Side-chain changes in a minibinder against NrdR

The target is the transcriptional repressor NrdR from Psychrobacter.

Target sequence: MQCPYCNADDTKVIDSRLAAEGAQVRRRRQCNQCQERFTTFEVVEVVMPRIIKSNGRIEPYDSQKLKRSIQLPLQKRPVTLDEQEAMISRIEKRIRQLGEREISSKGLGEVVMSELKELDDVAYVRFASVYRDFQDIEAFRQELQNIRPVDEQ

Starting binder sequence: ETARERKEKKERLIEMLIEELERELEEVEARGDSRANRRRARRLRKLIRILRIVLEESFPESFTKLVMEMW

This is the structural model for those sequences.
Amino acid sequence: MQCPYCNADDTKVIDSRLAAEGAQVRRRRQCNQCQERFTTFEVVEVVMPRIIKSNGRIEPYDSQKLKRSIQLPLQKRPVTLDEQEAMISRIEKRIRQLGEREISSKGLGEVVMSELKELDDVAYVRFASVYRDFQDIEAFRQELQNIRPVDEQ
Amino acid sequence: ETARERKEKKERLIEMLIEELERELEEVEARGDSRANRRRARRLRKLIRILRIVLEESFPESFTKLVMEMW
């Protein structure tokens, strides 16, 4: 690790600790040449698949775009920001775990719908009505069959 | 077809579906108080409630555009 003060390549680790709930390794380092101390963080590099749009174009994954597309159907719903962020994390984990370099936007939409279905029924229907683009009552009615049953007593 | 026209079309489909489900609910409630009828009636009331909220709290046209651009 190069020293940020004198650019020497001769630095040593003097302390290592887990940080950010185990997601990072925080290290204190000291330069053997100038004796300055500095801190480094080791993080996992996570690579998301690229998105194949319905028009055939390929775009990099955009987490802010996903976030906005989920926040809008959840407007005025009793779903906390923490629950929304947890859902986003689950979606990102699921598409990352596919191990593919690319995923279709339709495949991503199916993952989003499966997560909304478990989170909020109104948001699910809002998203599905646009995503499925229902043309008739029967198609819409068939989608409603996916809504969770009433709590059975 | 414009985003407004697509939105109005979806709203009309939702209104028609609510009417259909309300008629079905009336039929189920007229059949009597069996366990199967109570379960079906609860399901229909849930679906109607969801659809009314969607209809009354409709999205801005920008949501349709964003979802289409993403997907």
């Amino acid at each position: 690790m190069q020293c940020p003060y004198c650019n020497a390549d001769d630095t040593k680790v003097i302390d290592s600790r887990l940080a950010a709930e185990g997601a990072q390794v925080r290290r204190r380092r000291q330069c053997n040449q100038c004796q300055e101390r500095f801190t480094t963080f080791e993080v996992v590099e996570v690579v998301m698949p690229r998105i194949i749009k319905s028009n055939g174009r390929i775009e990099p994954y955009d987490s802010q775009k996903l976030k906005r597309s989920i926040q809008l159907p959840l407007q005025k719903r009793p779903v906390t920001l923490d629950e929304q962020e947890a859902m986003i994390s689950r979606i990102e984990k699921r598409i990352r775990q596919l191990g593919e370099r690319e995923i279709s936007s339709k495949g991503l939409g199916e993952v989003v719908m499966s997560e909304l279905k478990e989170l909020d029924d109104v948001a699910y229907v809002r998203f599905a009505s646009v995503y499925r683009d229902f043309q008739d009552i029967e198609a819409f009615r068939q989608e409603l069959q996916n809504i969770r049953p009433v709590d059975e007593q | 077809e414009t985003a407004r026209e697509r939105k109005e079309k979806k709203e009309r489909l939702i209104e028609m579906l609510i009417e259909e489900l309300e008629r079905e609910l009336e039929e189920v409630e007229a059949r009597g108080d069996s366990r199967a009828n109570r379960r079906r009636a609860r399901r229909l009331r849930k679906l109607i409630r969801i659809l009314r909220i969607v209809l009354e709290e409709s999205f801005p046209e920008s949501f349709t555009k964003l979802v289409m651009e993403m997907w």

All structures and binding effects here are computed rather than measured.

The first mutant carries Leu47Ala and Phe59Trp, a predicted loss for binding relative to the start. Leu47, in the binder's second helix, rests against target Ile147, whereas alanine only grazes target Leu144. Nearby, binder Arg43 loses its hydrogen bonds to the target backbone. Either ring at loop position 59 meets target Arg126, so the shortened side chain is a plausible, though unisolated, cause.

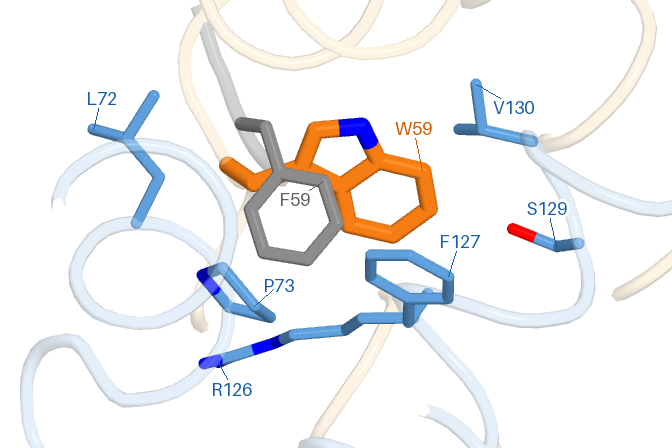
Phe59Trp near target Leu72, Pro73 and Arg126, with the old side chain gray, the new one orange and target residues blue. In every panel, a dashed line is a polar contact in that particular model; the text follows the consensus of the predictions, so the two can differ.

Following Ile50Met and Glu69Tyr, again made in the starting design, predicted binding is greatly impaired. Methionine in the second helix touches the same target residues as isoleucine, and position 69 in the third keeps its backbone hydrogen bond to target Lys53. Some packing against target Phe140 and Leu66 disappears elsewhere, but the contacts hardly explain so large a drop.

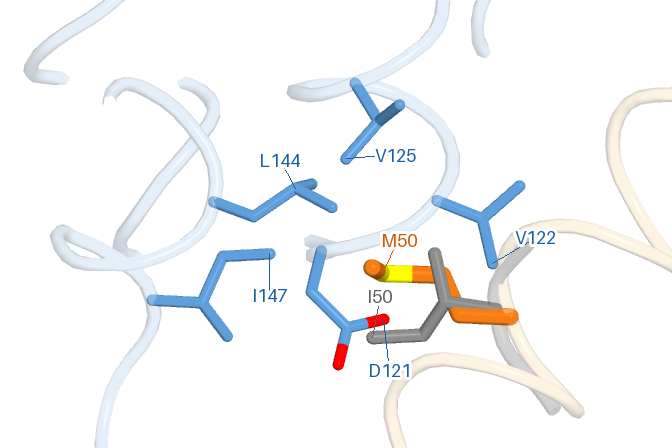
Ile50Met among target Asp121, Val122, Val125 and Ile147.

The Val54Thr and Trp71Val variant is predicted to bind worse than the start. Threonine brings a hydroxyl to the second helix where valine lay against target Val125 and Arg126, and that contact fades. At the binder's C-terminus, valine keeps target Tyr131 but cannot reach target Leu108, Val112 or Phe127 as tryptophan did. Either mutation may contribute.

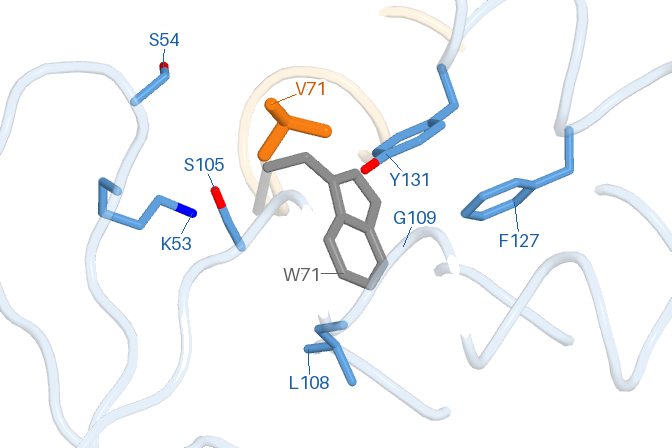
Trp71Val near target Ser105, Leu108, Phe127 and Tyr131.

The mutant with Glu24Asp and Val54Trp is modelled as a severely compromised binder relative to the start. Aspartate in the first helix preserves the salt bridge to target Arg141. Tryptophan extends to target Ser129 and Phe140, while binder Leu51 loses touch with that phenylalanine and binder Glu57 loses its backbone hydrogen bond to target Arg126. The large ring may crowd a site that suits valine.

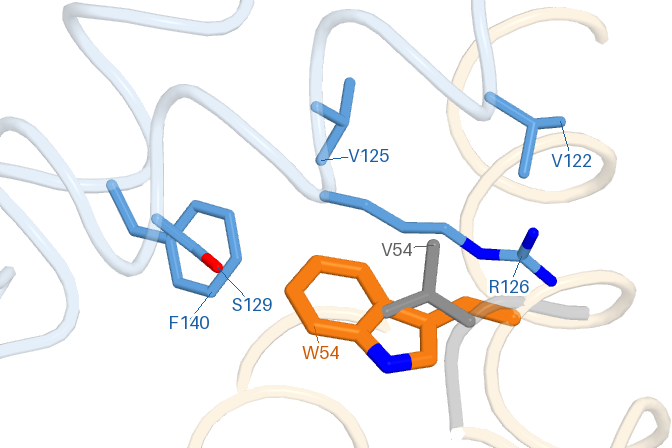
Val54Trp beside target Val125, Arg126, Ser129 and Phe140.

Swapping in Lys10Leu and Glu24Ile is expected to leave binding about the same, so the start remains the best design so far. These first-helix mutations remove salt bridges to target Asp133 and Arg141. Leucine lies against target Ser129 and Val130, and binder Lys9 now pairs with the aspartate, which may compensate.

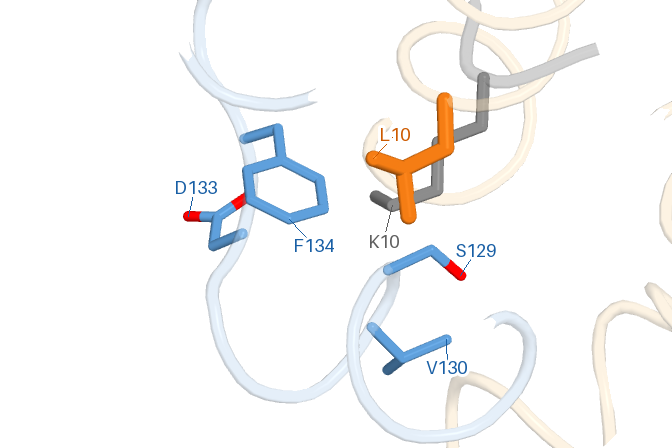
Lys10Leu near target Ser129, Val130 and Asp133.

Given Lys10Gln and Phe63His, the binder is predicted to bind better than the start. Glutamine trades the salt bridge for hydrogen bonds to target Asp133 and the backbone of target Phe134, as suits an amide that can both donate and accept. Histidine in the third helix keeps target Leu72 and Pro73 but gives up target Ser69, Phe127 and Val130. Neither mutation can be credited alone, and both carry forward in the best design so far.

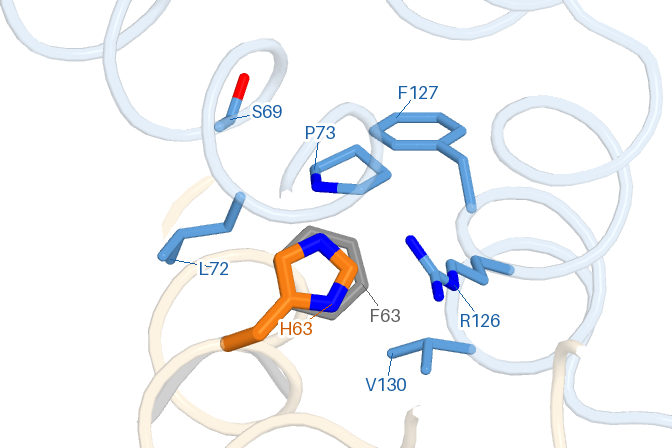
Phe63His near target Leu72, Pro73, Phe127 and Val130.

Adding His63Phe and Val67Ala to that design is predicted to make little difference. The restored phenylalanine regains target Phe127 and Val130, while alanine, a helical turn away, keeps target Val130 but loses target Tyr131. The changes may offset each other, or both may be minor.

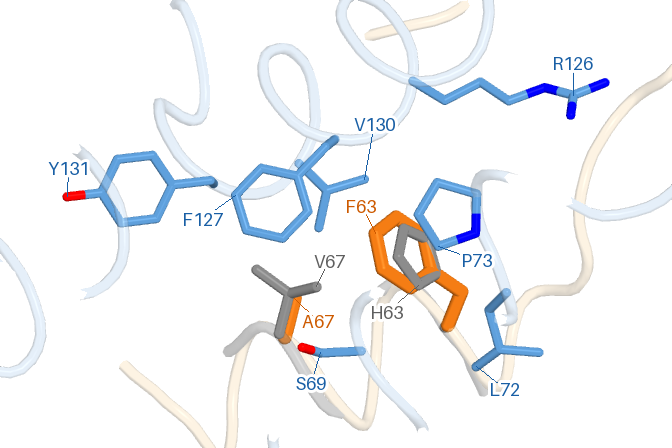
His63Phe and Val67Ala near target Leu72, Phe127, Val130 and Tyr131.

After Leu66Asp and Met70Trp, the modelled complex shows essentially unchanged binding. In the third helix, aspartate replaces leucine's packing against target Arg68 and Ser69 with a salt bridge to the arginine, which may explain why a charge is tolerated. Tryptophan keeps target Lys65 and exchanges target Ser69 for target Leu66 and Leu108.

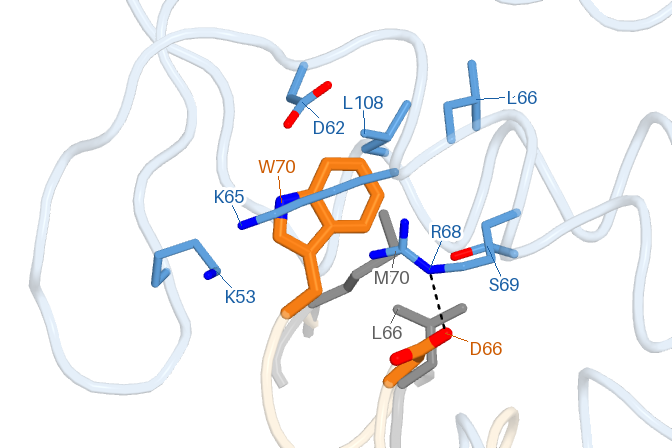
Leu66Asp and Met70Trp near target Lys65, Leu66, Arg68 and Leu108.

The Ile50His and Trp71Met variant is computed to bind worse than the best design so far. Histidine stays beside target Asp121 and Val122 but loses target Val125 and Ile147, suggesting that a polar ring fits this largely hydrophobic patch poorly. Methionine retains target Tyr131 but little else of tryptophan's packing, so the blame cannot be cleanly assigned.

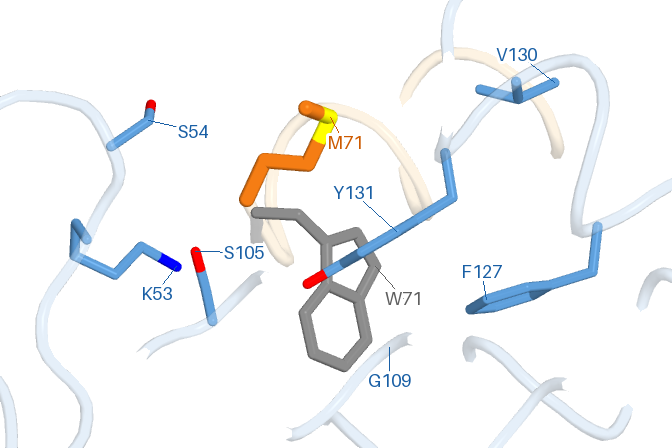
Trp71Met near target Ser54, Ser105, Phe127 and Tyr131.

The mutant with Glu1Lys and Glu20Gln behaves in the predictions like the best design so far. Lysine removes an N-terminal negative charge near target Asp133 but finds no lasting partner. Glutamine in the first helix turns a salt bridge with target Arg141 into a hydrogen bond, which appears to suffice.

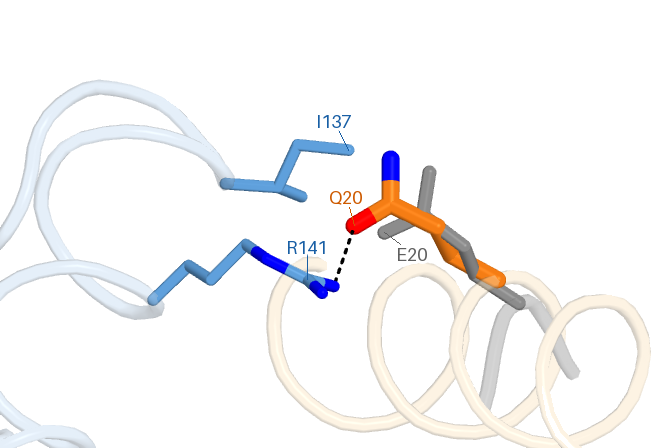
Glu20Gln beside target Ile137 and Arg141.

Introducing Glu20Trp and Trp71Arg is expected to give an equally good binder. Trp20 leans against target Arg141 in place of the salt bridge. Arg71 gives up most of the terminal ring's hydrophobic contacts, but it still touches target Tyr131 and hydrogen-bonds to that residue's backbone, while its own backbone binds target Ser54 and Ser105. Polar contacts may stand in for packing here.

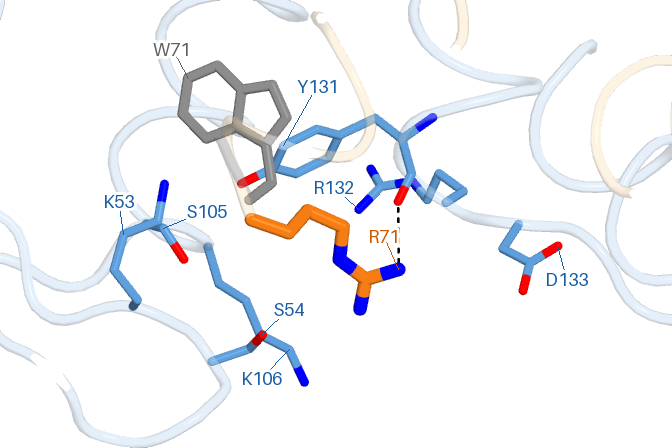
Trp71Arg near target Ser54, Ser105 and Tyr131.

If the binder receives Phe59Leu and Trp71Gln, it is predicted to bind better. Leucine keeps the loop's contact with target Arg126 and adds target Leu72 and Pro73, a nonpolar surface suited to an aliphatic side chain. Glutamine sheds most of tryptophan's packing but hydrogen-bonds to the backbone of target Tyr131, with its own backbone held by target Ser54 and Ser105. Binder Met70 also gains target Phe127. The contributions are not separated, and both mutations join Lys10Gln and Phe63His in the best design so far.

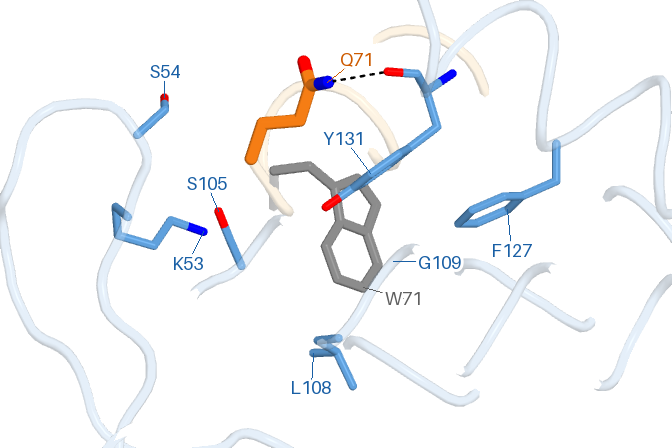
Trp71Gln near target Ser54, Ser105, Phe127 and Tyr131.

Against this new design, Arg39Met with Ile50Val is neutral for predicted binding. In the binder's second helix, Arg39 has no stable partner, and methionine only brushes target Glu152. Valine retains isoleucine's contacts with target Asp121, Val122 and Val125, probably because it too is hydrophobic and beta-branched.

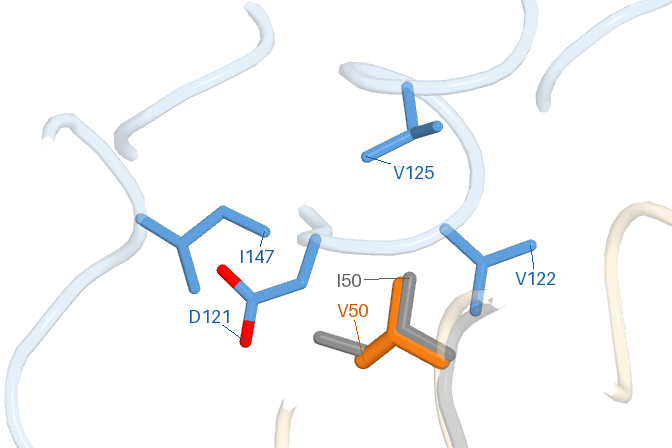
Ile50Val among target Asp121, Val122, Val125 and Ile147.

Following His63Val and Gln71Phe, computed binding stays about level. Valine holds target Leu72 but loses target Pro73. Phenylalanine forfeits glutamine's hydrogen bond to target Tyr131 and adds packing against target Ser105, Gly109 and Phe127. The terminal backbone hydrogen bonds persist, which may help this position accept different chemistries.

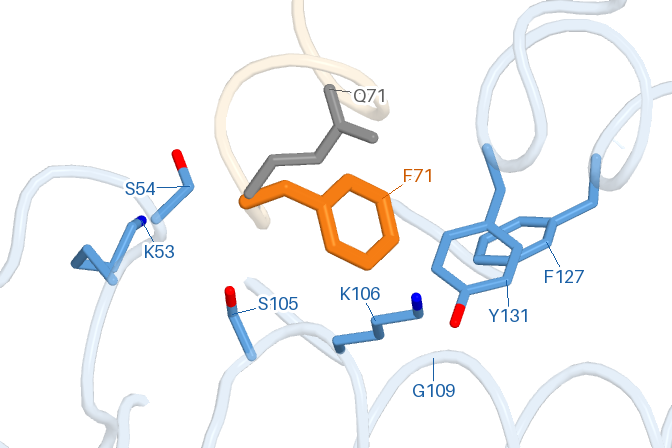
Gln71Phe near target Ser105, Gly109, Phe127 and Tyr131.

The Glu20Gln and Leu21Phe variant is predicted to bind about as well as the best design so far. Glutamine again replaces the salt bridge to target Arg141 with a hydrogen bond. Phenylalanine covers target Arg141 and Leu144, where leucine made only glancing contact with the arginine. Binder Leu17 loses target Leu144, however, so packing may simply be redistributed.

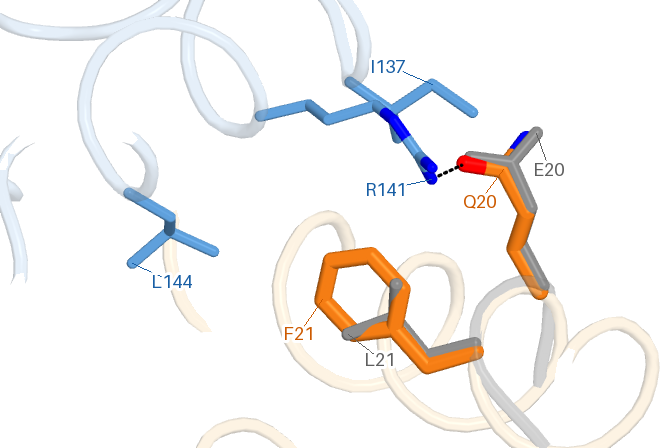
Glu20Gln and Leu21Phe beside target Ile137, Arg141 and Leu144.

The mutant with Leu21Ile and Leu47Phe is modelled as equivalent to the best design so far. Isoleucine, like leucine, stays at the fringe of the interface. Phenylalanine keeps target Ile147 and adds target Leu144, perhaps balancing the hydrogen bonds that binder Arg43 loses to the backbone of target Leu144 and Arg148.

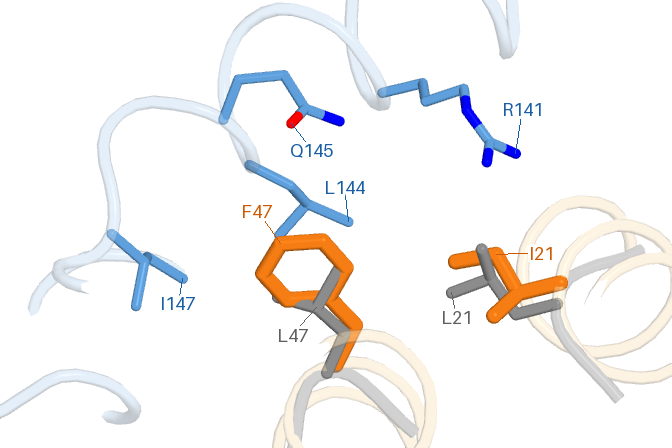
Leu21Ile and Leu47Phe near target Arg141, Leu144 and Ile147.

Swapping in Gln10Ala and His63Phe leaves predicted affinity much the same. Alanine keeps only target Ser129, abandoning the hydrogen bonds to target Asp133 and Phe134, while phenylalanine adds target Arg126 and Phe127 to histidine's contacts. Either the extra packing compensates, or glutamine's hydrogen bonds matter less than they appear to.

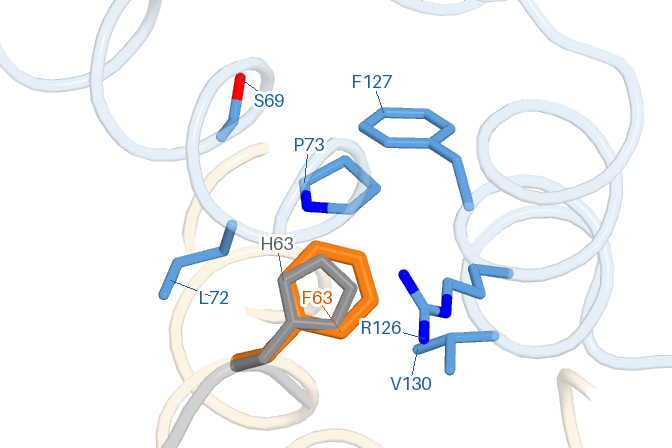
His63Phe near target Leu72, Pro73, Arg126 and Phe127.

Given Arg42Gln and Leu59Asp, the binder is expected to bind worse than the best design so far. Glutamine in the second helix touches target Val150 as arginine did. Aspartate loses leucine's contacts with target Leu72, Pro73 and Arg126 and only skims target Gln75, while binder Glu57 loses its backbone hydrogen bond to target Arg126. A charge facing this nonpolar surface is a plausible cause, though it is not tested alone.

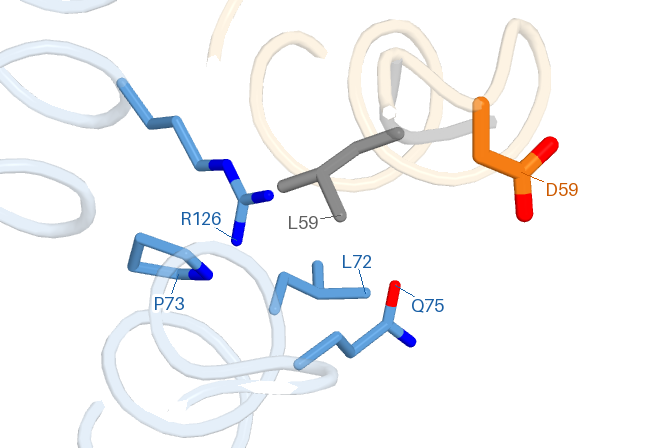
Leu59Asp near target Leu72, Pro73, Gln75 and Arg126.

Ile50Gln with Met70Asn is a large predicted loss for binding. The binder cannot be placed reliably on the target, so its new contacts are unknown. Both mutations put polar amides in place of hydrophobic side chains, presumably disrupting the packing of isoleucine against target Val122 and Val125, of methionine against target Phe127, or both.

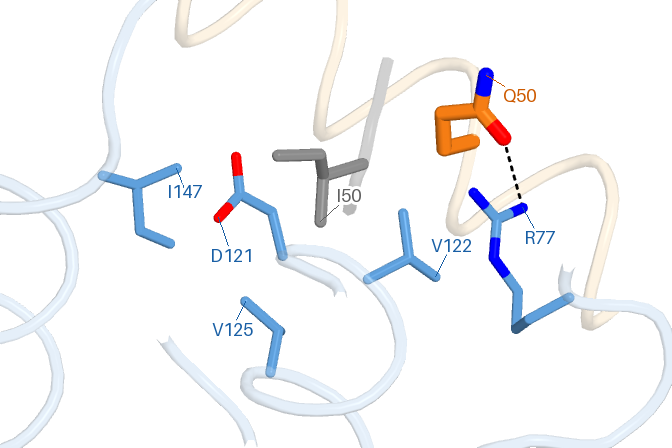
Ile50Gln with target Asp121, Val122, Val125 and Ile147.

The best design overall carries Lys10Gln, Phe59Leu, Phe63His and Trp71Gln, and is predicted to bind far better than the start.

Final binder sequence: ETARERKEKQERLIEMLIEELERELEEVEARGDSRANRRRARRLRKLIRILRIVLEESLPESHTKLVMEMQ

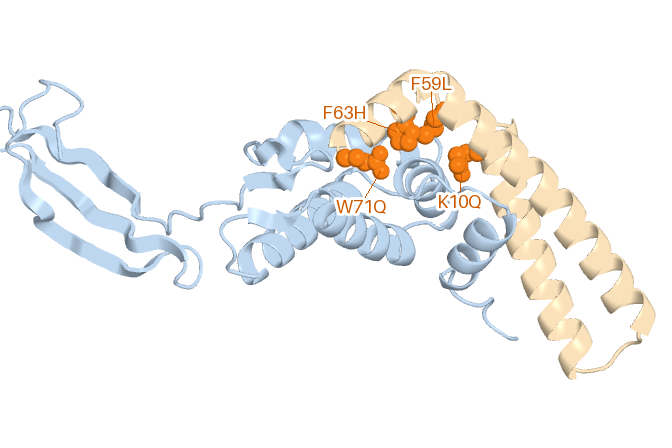
The final complex, with the target pale blue, the binder pale orange and side chains that differ from the start as orange spheres.

Against this target, the predictions favor a hydrophobic second helix facing target Val122, Val125, Leu144 and Ile147, with leucine or phenylalanine at binder position 47, isoleucine or valine at 50, and valine at 54. They also favor leucine at 59, against target Leu72 and Pro73, together with glutamine at 71, whose backbone binds target Ser54 and Ser105. Glutamine at 10 and histidine at 63 are favored as a pair, though both positions accept alternatives. Position 70 accommodates methionine or tryptophan, and individual salt bridges from the first helix to target Asp133 and Arg141 appear replaceable.

The predictions disfavor designs with alanine at 47, methionine or polar residues at 50, threonine or tryptophan at 54, aspartate at 59, or asparagine at 70. Valine and methionine at 71 also appear only in mutants with weaker predicted binding. Because every mutant carries two changes, each of these preferences is an inference.